Mutating a nanobody against a bacterial SPOR domain

The target was a SPOR domain-containing protein from Schekmanbacteria bacterium.

Target sequence: MKYTVEAGFFKNEKFAKSQMEMLIRKGFDARVDKIKENRKWFFSVRIGSFESEKDAVEILEKLRIDVRLKGKIVKI

Starting nanobody, numbered sequentially: EVQLVESGGGLVQAGGSLRLSCVASGILSINAVLAWYRQPPGNERDWVATIRKEDTEYADSVKGRFTVSRDNAKNTLYLQMNSLEPEDTATYYCWDIPDDIWGQGTLVTVSS

Backbone model:
């Protein structure tokens, strides 16, 4: 079971990519994943892939401190 | 170096309206991606709306009640808030996503 940090969740791909690019410039391992939810497509800005929830929590805290962005942990 | 300053917050009765402003002190790109977030008391920042040019997106909780807009001539981002509810009470922040620049926030309190 793996974990990731979701920094943003958008219907508009350009919004997600803009956030992803900013996060990459700040040193985060960010990507945009296309997610289907309630028969609609969304774009999730995600950071890393971790075997433990503890490692994901560390990234979540770094996101809050460095970017002041809430984020959440998502199972993948 | 861009700085963002929010204003327009205050105390309003449920059902009322407010318009928030976010003024940029530098020149924003026409391709800038700007957003409104809000932080309810004792909670973390939640997404409200995002705008790039004419493209907008809203959180489900505010859709139909809030409108984000931009006046490029004034370097200003607006959030028109209608049909306000007590759960809309929060400090509202604007964010320049590409540059990772936040404003200082403006408090909106919605009373019953």
């Amino acid at each position: 079971m793996k974990y990731t940090v979701e920094a943003g969740f958008f219907k508009n791909e350009k919004f997600a990519k803009s956030q992803m690019e900013m996060l990459i410039r700040k040193g985060f391992d960010a990507r945009v994943d296309k997610i289907k939810e309630n028969r609609k497509w969304f774009f999730s800005v995600r950071i890393g892939s971790f075997e433990s929830e503890k490692d994901a929590v560390e990234i979540l805290e770094k996101l809050r401190i460095d970017v002041r962005l809430k984020g959440k942990i998502v199972k993948i | 170096e861009v700085q963002l300053v929010e204003s327009g917050g205050g105390l309003v009765q449920a059902g009322g309206s407010l318009r928030l402003s976010c003024v940029a002190s530098g020149i924003l790109s026409i391709n800038a991606v700007l957003a409104w977030y809000r932080q309810p008391p004792g909670n973390e920042r939640d997404w409200v709306a995002t705008i790039r040019k004419e493209d907008t997106e809203y959180a489900d909780s505010v859709k139909g009640r809030f409108t984000v807009s931009r006046d490029n001539a004034k370097n200003t981002l607006y959030l028109q808030m209608n049909s306000l509810e007590p759960e809309d009470t929060a400090t509202y922040y604007c964010w320049d996503i590409p540059d990772d620049i936040w404003g200082q926030g403006t408090l909106v309190t919605v009373s019953s």

All structures, and all verdicts on whether a mutation strengthened, weakened or maintained binding, came from computation rather than measurement.

1. Binder Glu57 to Ser, in CDR2, sent computed binding sharply down. The glutamate had rested against target Phe10, Lys11 and Phe15 and hydrogen-bonded to the backbone of Lys11 and Asn12. The variant could not be placed reliably, perhaps because serine is too short to reach that backbone. The starting design remained the template.

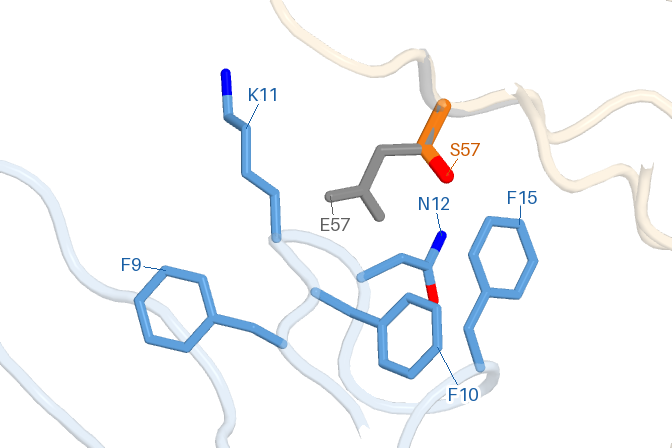
Glu57 to Ser, overlaid on the earlier pose near target Phe10, Lys11, Asn12 and Phe15, with the old side chain gray, the new one orange and target residues blue. Here and below, any dashes link polar atoms that lie close in one sampled model; the discussion ignores those that don't recur across predictions.

2. Ile51 to Tyr in CDR2, with Pro98 to Tyr in CDR3, was predicted to be very harmful. Ile51 had only grazed target Phe15, while the backbone of Pro98 hydrogen-bonded to target Arg25. No dependable complex emerged. Either bulky ring might have disturbed its loop, and both were dropped.

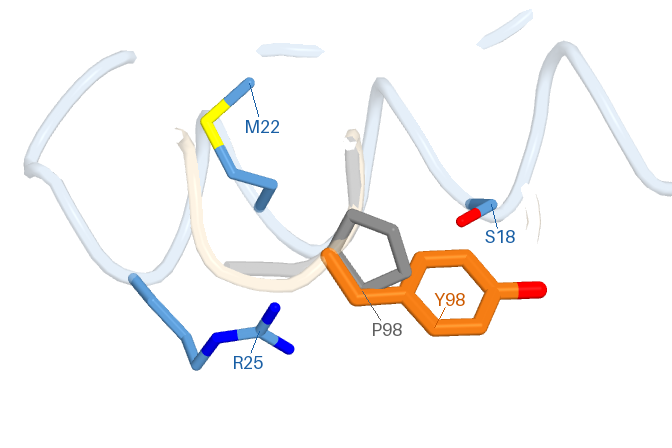
Pro98 to Tyr, overlaid on the earlier pose beside target Ser18, Met22 and Arg25.

3. Glu57 to Val plus Pro98 to His left the nanobody far less likely to bind, by the model, and its position uncertain. Valine cannot make the glutamate's side-chain hydrogen bonds to the target backbone. That may have been enough, but the histidine's share was unknown. Neither was kept.

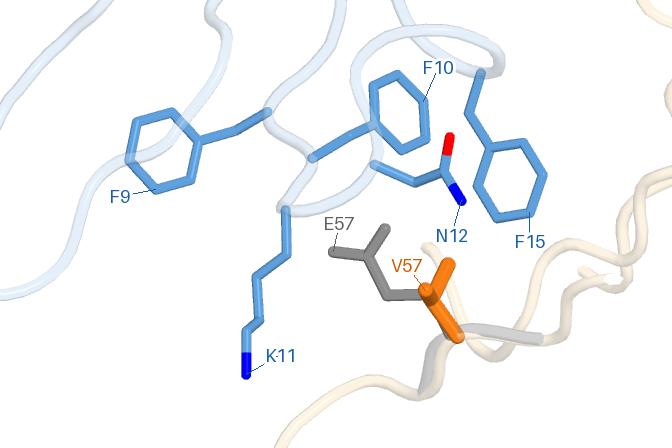
Glu57 to Val, overlaid on the earlier pose near target Phe10, Lys11, Asn12 and Phe15.

4. With Arg52 to Glu and Glu57 to Ile, both in CDR2, computed binding fell steeply. Arg52 had lain against target Phe15, close to the like-charged Lys14, so a charge reversal was chemically plausible. Any benefit may have been masked by losing Glu57's hydrogen bonds. No reliable arrangement was found, and the template stood.

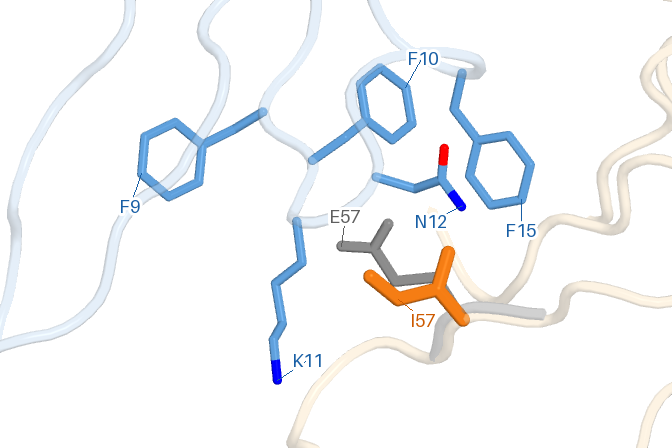
Glu57 to Ile, overlaid on the earlier pose near target Phe10, Lys11, Asn12 and Phe15.

5. This step combined Asp55 to Ala, Thr56 to Ile and Asp100 to Ser, and was predicted to do severe harm. In CDR2, Asp55 had contacted target Phe15 and Thr56 had brushed it. In CDR3, Asp100 had lain against target Met22 and formed a salt bridge with Lys26. The discarded variant had no trustworthy placement, and the blame could not be divided.

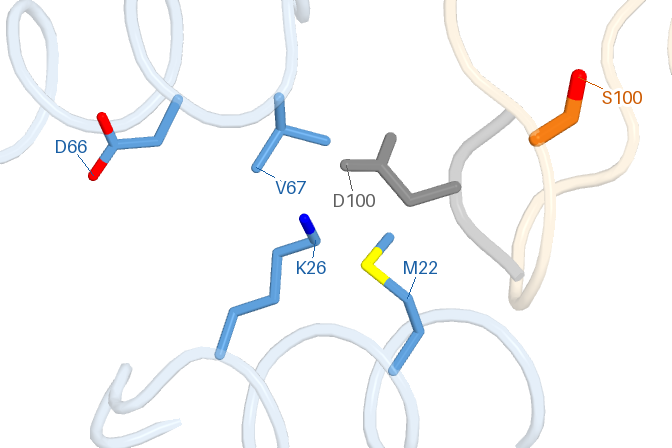
Asp100 to Ser, overlaid on the earlier pose near target Met22, Lys26, Asp66 and Val67.

6. Asp100 to Asn was predicted to be harmless, though no improvement. The amide gave up the salt bridge but stayed against target Met22 and Lys26, touched Val67 and hydrogen-bonded to the backbone of Asp66. These gains apparently offset the lost charge. The template kept Asp100.

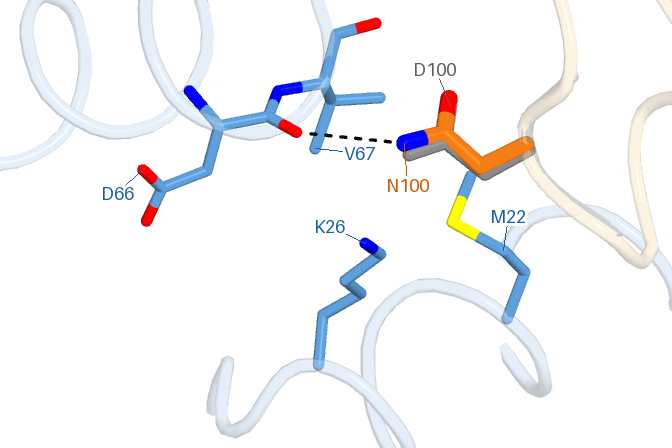
Asp100 to Asn among target Met22, Lys26, Asp66 and Val67.

7. Thr50 to Ile, in CDR2, drove computed binding far down and was rejected. Threonine had sat against target Phe15, whereas the variant had no convincing fit. Isoleucine normally suits an aromatic neighbor, so lack of room was a possible cause.

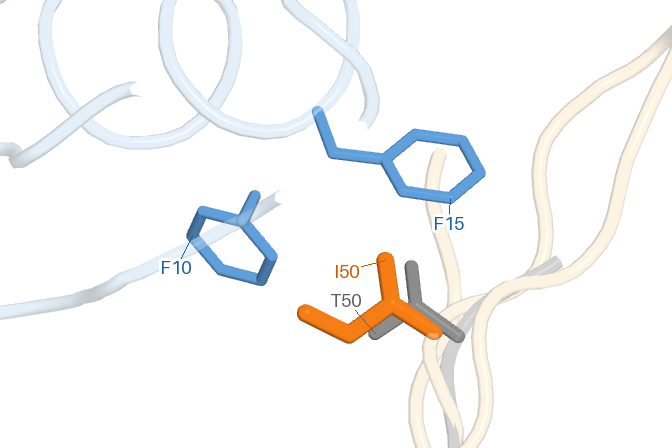
Thr50 to Ile, overlaid on the earlier pose beside target Phe10 and Phe15.

8. Pro98 to Met raised computed binding and gave a new template. The backbone hydrogen bond to target Arg25 persisted, and framework Arg45 of the binder now leaned on target Arg68. Methionine added no contact of its own, so removing proline's constraint may have let CDR3 settle better.

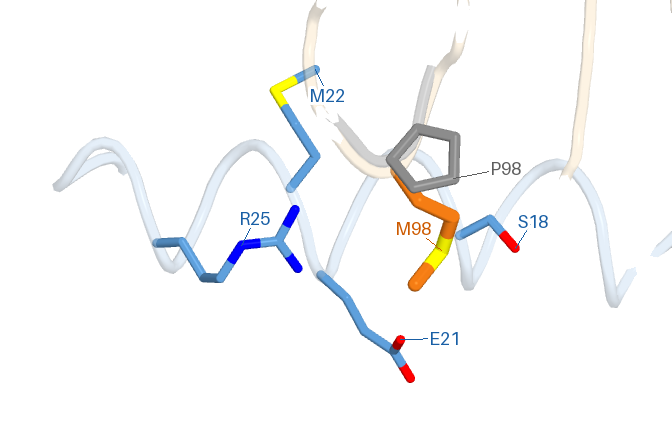
Pro98 to Met near target Ser18, Glu21, Met22 and Arg25.

9. Glu57 to Leu made the new template much less likely to bind, by the model, and was discarded. Leucine could in principle cover target Phe10 and Phe15, but its side chain cannot hydrogen-bond to the backbone of Lys11 and Asn12. The placement again became unreliable, suggesting that hydrophobic contact alone was insufficient.

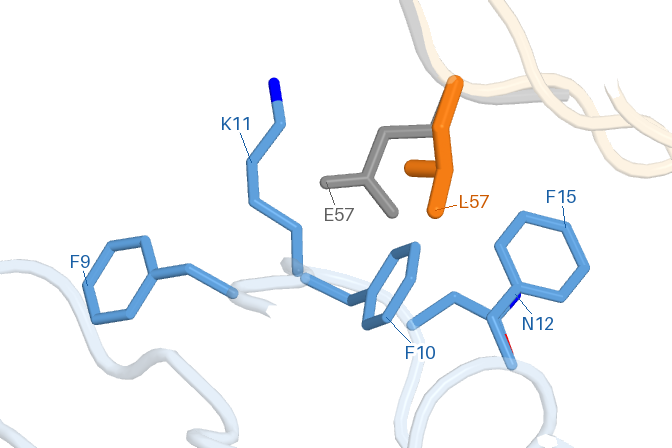
Glu57 to Leu, overlaid on the earlier pose near target Phe10, Lys11, Asn12 and Phe15.

10. Arg52 to Ser left computed binding about level. Serine still touched target Phe15, while both the contact and the charge conflict with Lys14 disappeared. Binder Asp55 gained a hydrogen bond to target Asn12. The arginine looked dispensable, but the template was unchanged.

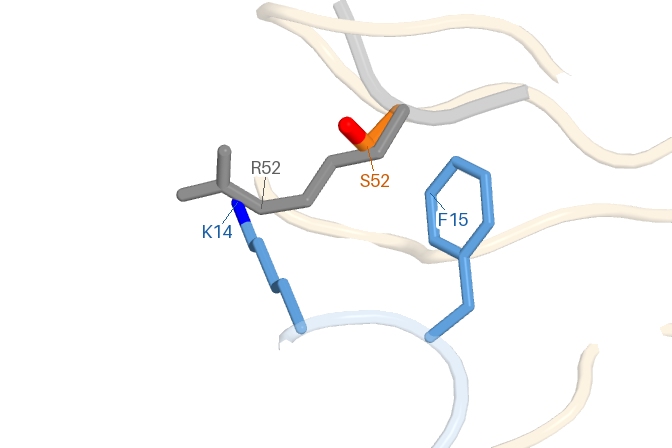
Arg52 to Ser beside target Lys14 and Phe15.

11. For Asp100 to His, the prediction was a large loss of binding, so aspartate stayed. Its salt bridge to target Lys26 and contact with Met22 gave way to an unresolved complex. Since neutral asparagine had been tolerated, the ring's size or shape was a likelier problem than charge alone.

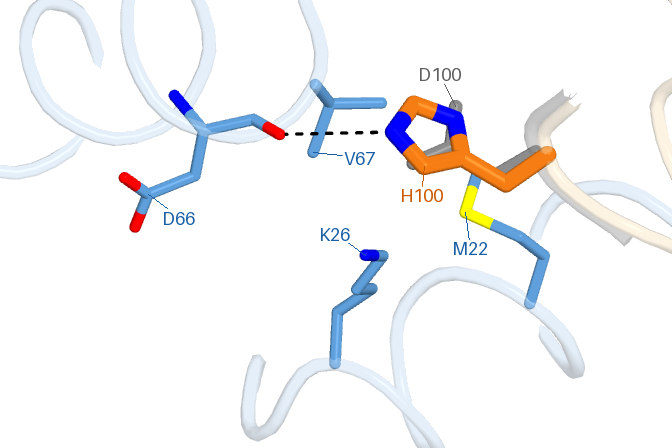
Asp100 to His, overlaid on the earlier pose near target Met22, Lys26, Asp66 and Val67.

12. Val33 to Ile, in CDR1, was predicted to be harmful and was not kept. Both side chains lay against target Phe15 and Ser18, so the contacts did not explain the decline.

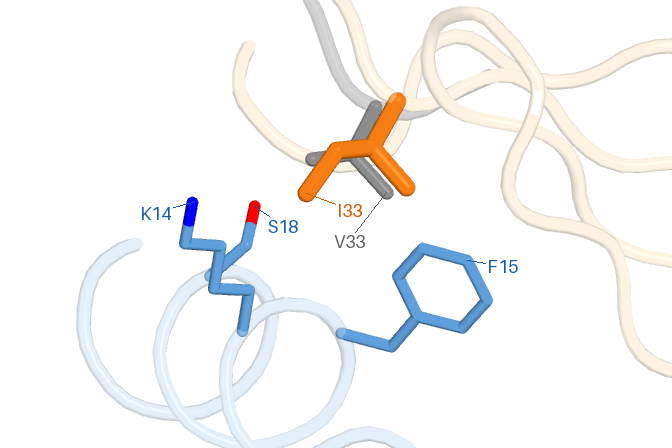
Val33 to Ile near target Lys14, Phe15 and Ser18.

13. Ile97 to Leu, in CDR3, made little difference to computed binding. Leucine retained target Gln19 and added Ser18, but binder Val33 lost Ser18 and binder Arg45 lost target Arg68. This looked like an even trade, and the template kept isoleucine.

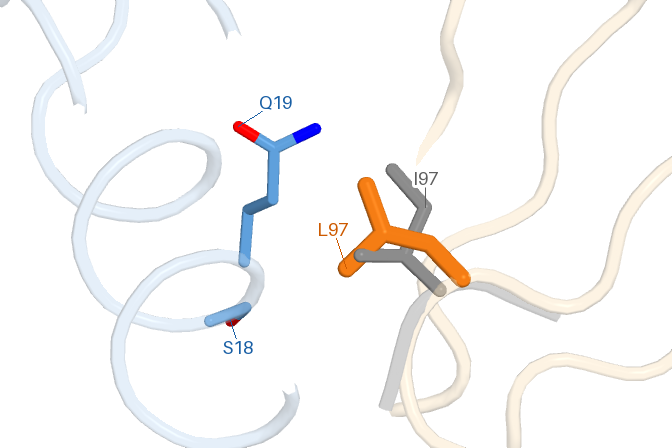
Ile97 to Leu beside target Ser18 and Gln19.

14. With Ile97 to Met, computed binding went up, and the variant became the template. Where isoleucine had met only target Gln19, methionine also reached Ser18 and Phe10. Its longer, flexible chain probably gave access to an aromatic surface that neither branched residue had reached.

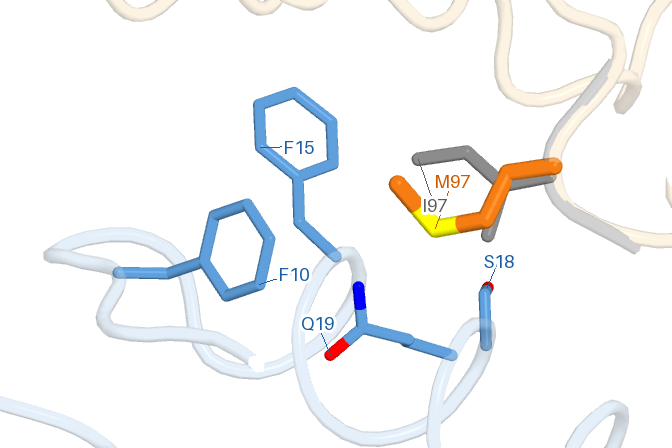
Ile97 to Met among target Phe10, Phe15, Ser18 and Gln19.

15. Thr50 to Ala was predicted to be roughly neutral and was not adopted. Alanine still touched target Phe15, although binder Asp55 no longer did. Taken with step 7, this suggested that small size mattered more here than the hydroxyl.

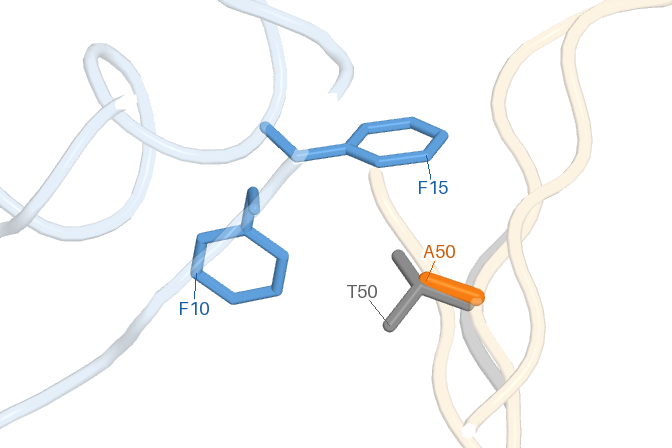
Thr50 to Ala beside target Phe10 and Phe15.

16. Arg52 to Gly, Met98 to Asn and Asp99 to Asn together made the nanobody more likely to bind, by the model, and all entered the template. Glycine removed the positive charge near target Lys14 and only skimmed Phe15. Asn98 kept the backbone hydrogen bond to target Arg25, while CDR3 position 99 went from grazing Arg25 to no consistent contact. No single mutation could be credited, especially as removing Arg52 had been neutral in step 10.

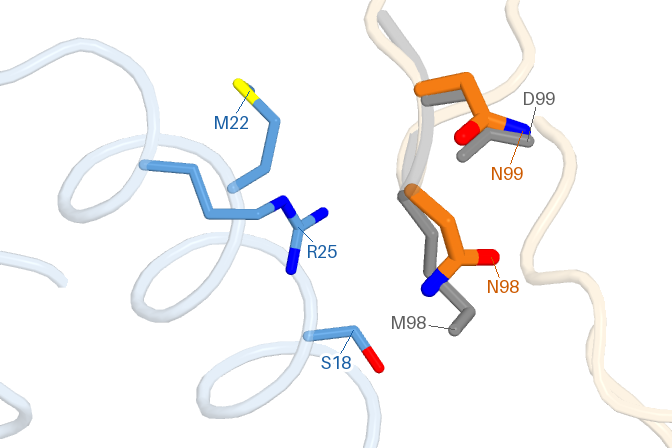
Met98 to Asn and Asp99 to Asn near target Ser18, Met22 and Arg25.

17. Asp100 to Glu lowered computed binding greatly, and the template stood. Glutamate preserved the salt bridge with target Lys26 and the contact with Met22, but lost Val67. The longer chain may have fitted poorly, though so small a contact change hardly explained so large a drop.

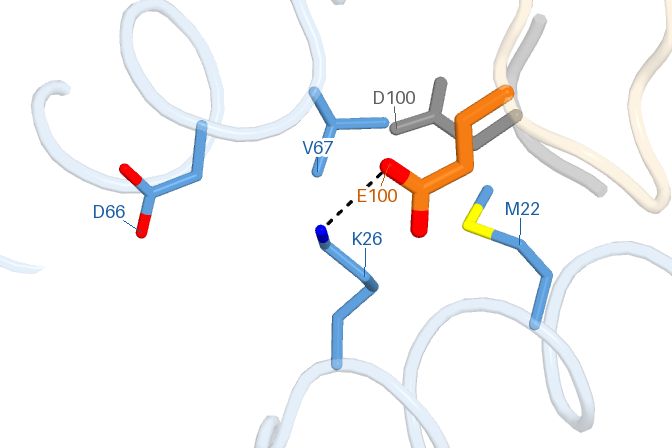
Asp100 to Glu among target Met22, Lys26, Asp66 and Val67.

18. Trp95 to Phe in CDR3, paired with Asp100 to Glu, was predicted to be helpful, and both were carried forward. Tryptophan had covered target Met22 and Leu69, whereas phenylalanine only brushed Met22. Glu100 bridged to target Lys26 and contacted Met22 and Val67, and framework Trp47 of the binder gained target Phe10. Only Phe95 distinguished this from step 17, so the smaller ring may have made room for glutamate. It was never tested alone.

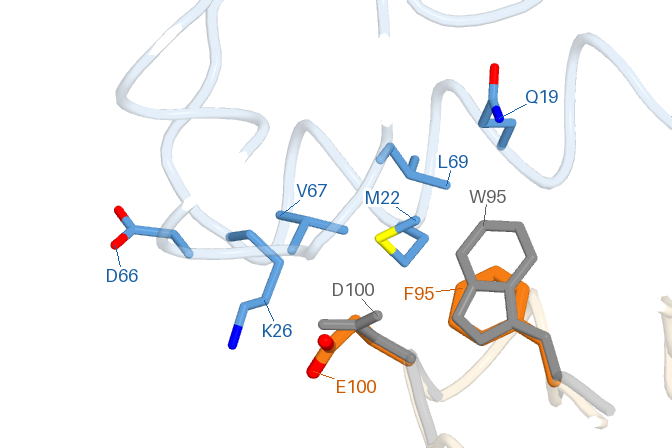
Trp95 to Phe and Asp100 to Glu near target Gln19, Met22, Lys26, Asp66, Val67 and Leu69.

19. After Gly52 to Tyr and Asn99 to Asp, computed binding went down, and neither was kept. Tyrosine pressed against target Lys14 and Phe15, but binder Asp55 lost its hydrogen bond to target Asn12 and its contact with Phe15. Position 99 lost a faint touch on target Arg25. The ring may have displaced Asp55, although the two mutations were not separated.

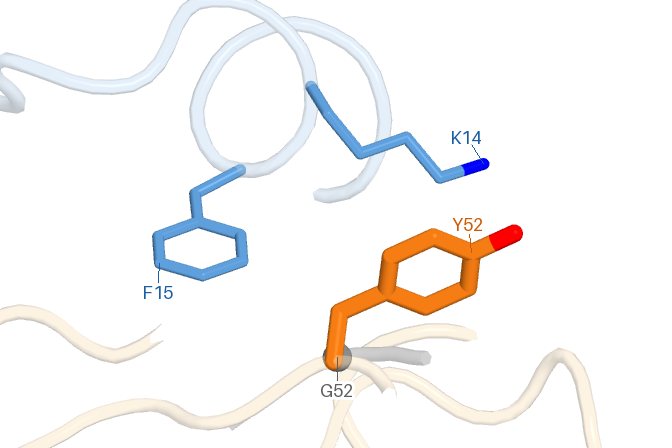
Gly52 to Tyr beside target Lys14 and Phe15.

The best design was the template from step 18, with a confidently modelled interface and far better predicted binding than the start. It carried Arg52 to Gly, Trp95 to Phe, Ile97 to Met, Pro98 to Asn, Asp99 to Asn and Asp100 to Glu.

Final sequence: EVQLVESGGGLVQAGGSLRLSCVASGILSINAVLAWYRQPPGNERDWVATIGKEDTEYADSVKGRFTVSRDNAKNTLYLQMNSLEPEDTATYYCFDMNNEIWGQGTLVTVSS

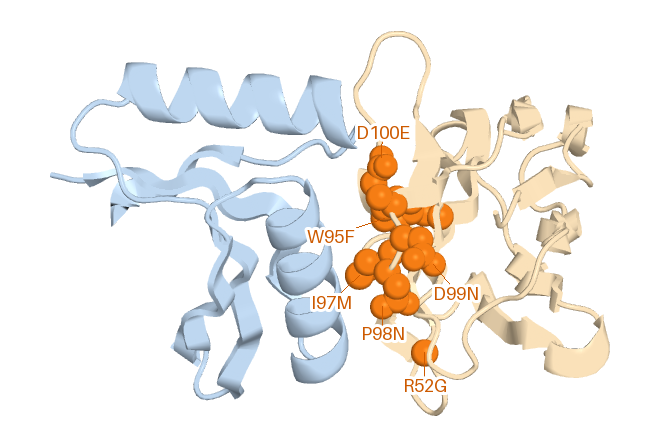
The final complex, with the target pale blue, the binder pale orange and side chains differing from the start as orange spheres.

Around target Phe10 to Phe15, the predictions favored keeping binder Glu57, whose carboxylate suits backbone hydrogen bonding; every design without it fared far worse. Beside target Phe15, they favored valine at binder position 33 and a small residue at 50, with isoleucine to be avoided at both. Position 52 tolerated small residues, which were compatible with binder Asp55 bonding to target Asn12.

In CDR3, they favored flexible, hydrophobic Met97 reaching target Phe10, and methionine or asparagine at 98, with the backbone bonded to target Arg25. Near target Met22, Lys26 and Val67, position 100 suited aspartate or asparagine, but not histidine, alongside Trp95. Glutamate was favored only with Phe95, so those positions are best chosen together.

The binder framework also carried the modelled interface: Tyr37 on target Leu69, Trp47 on Phe10, Glu44 and Asp46 at Lys70, and Trp102 along Val67 to Leu69. These aromatic and acidic residues were never varied, so their individual importance remained untested.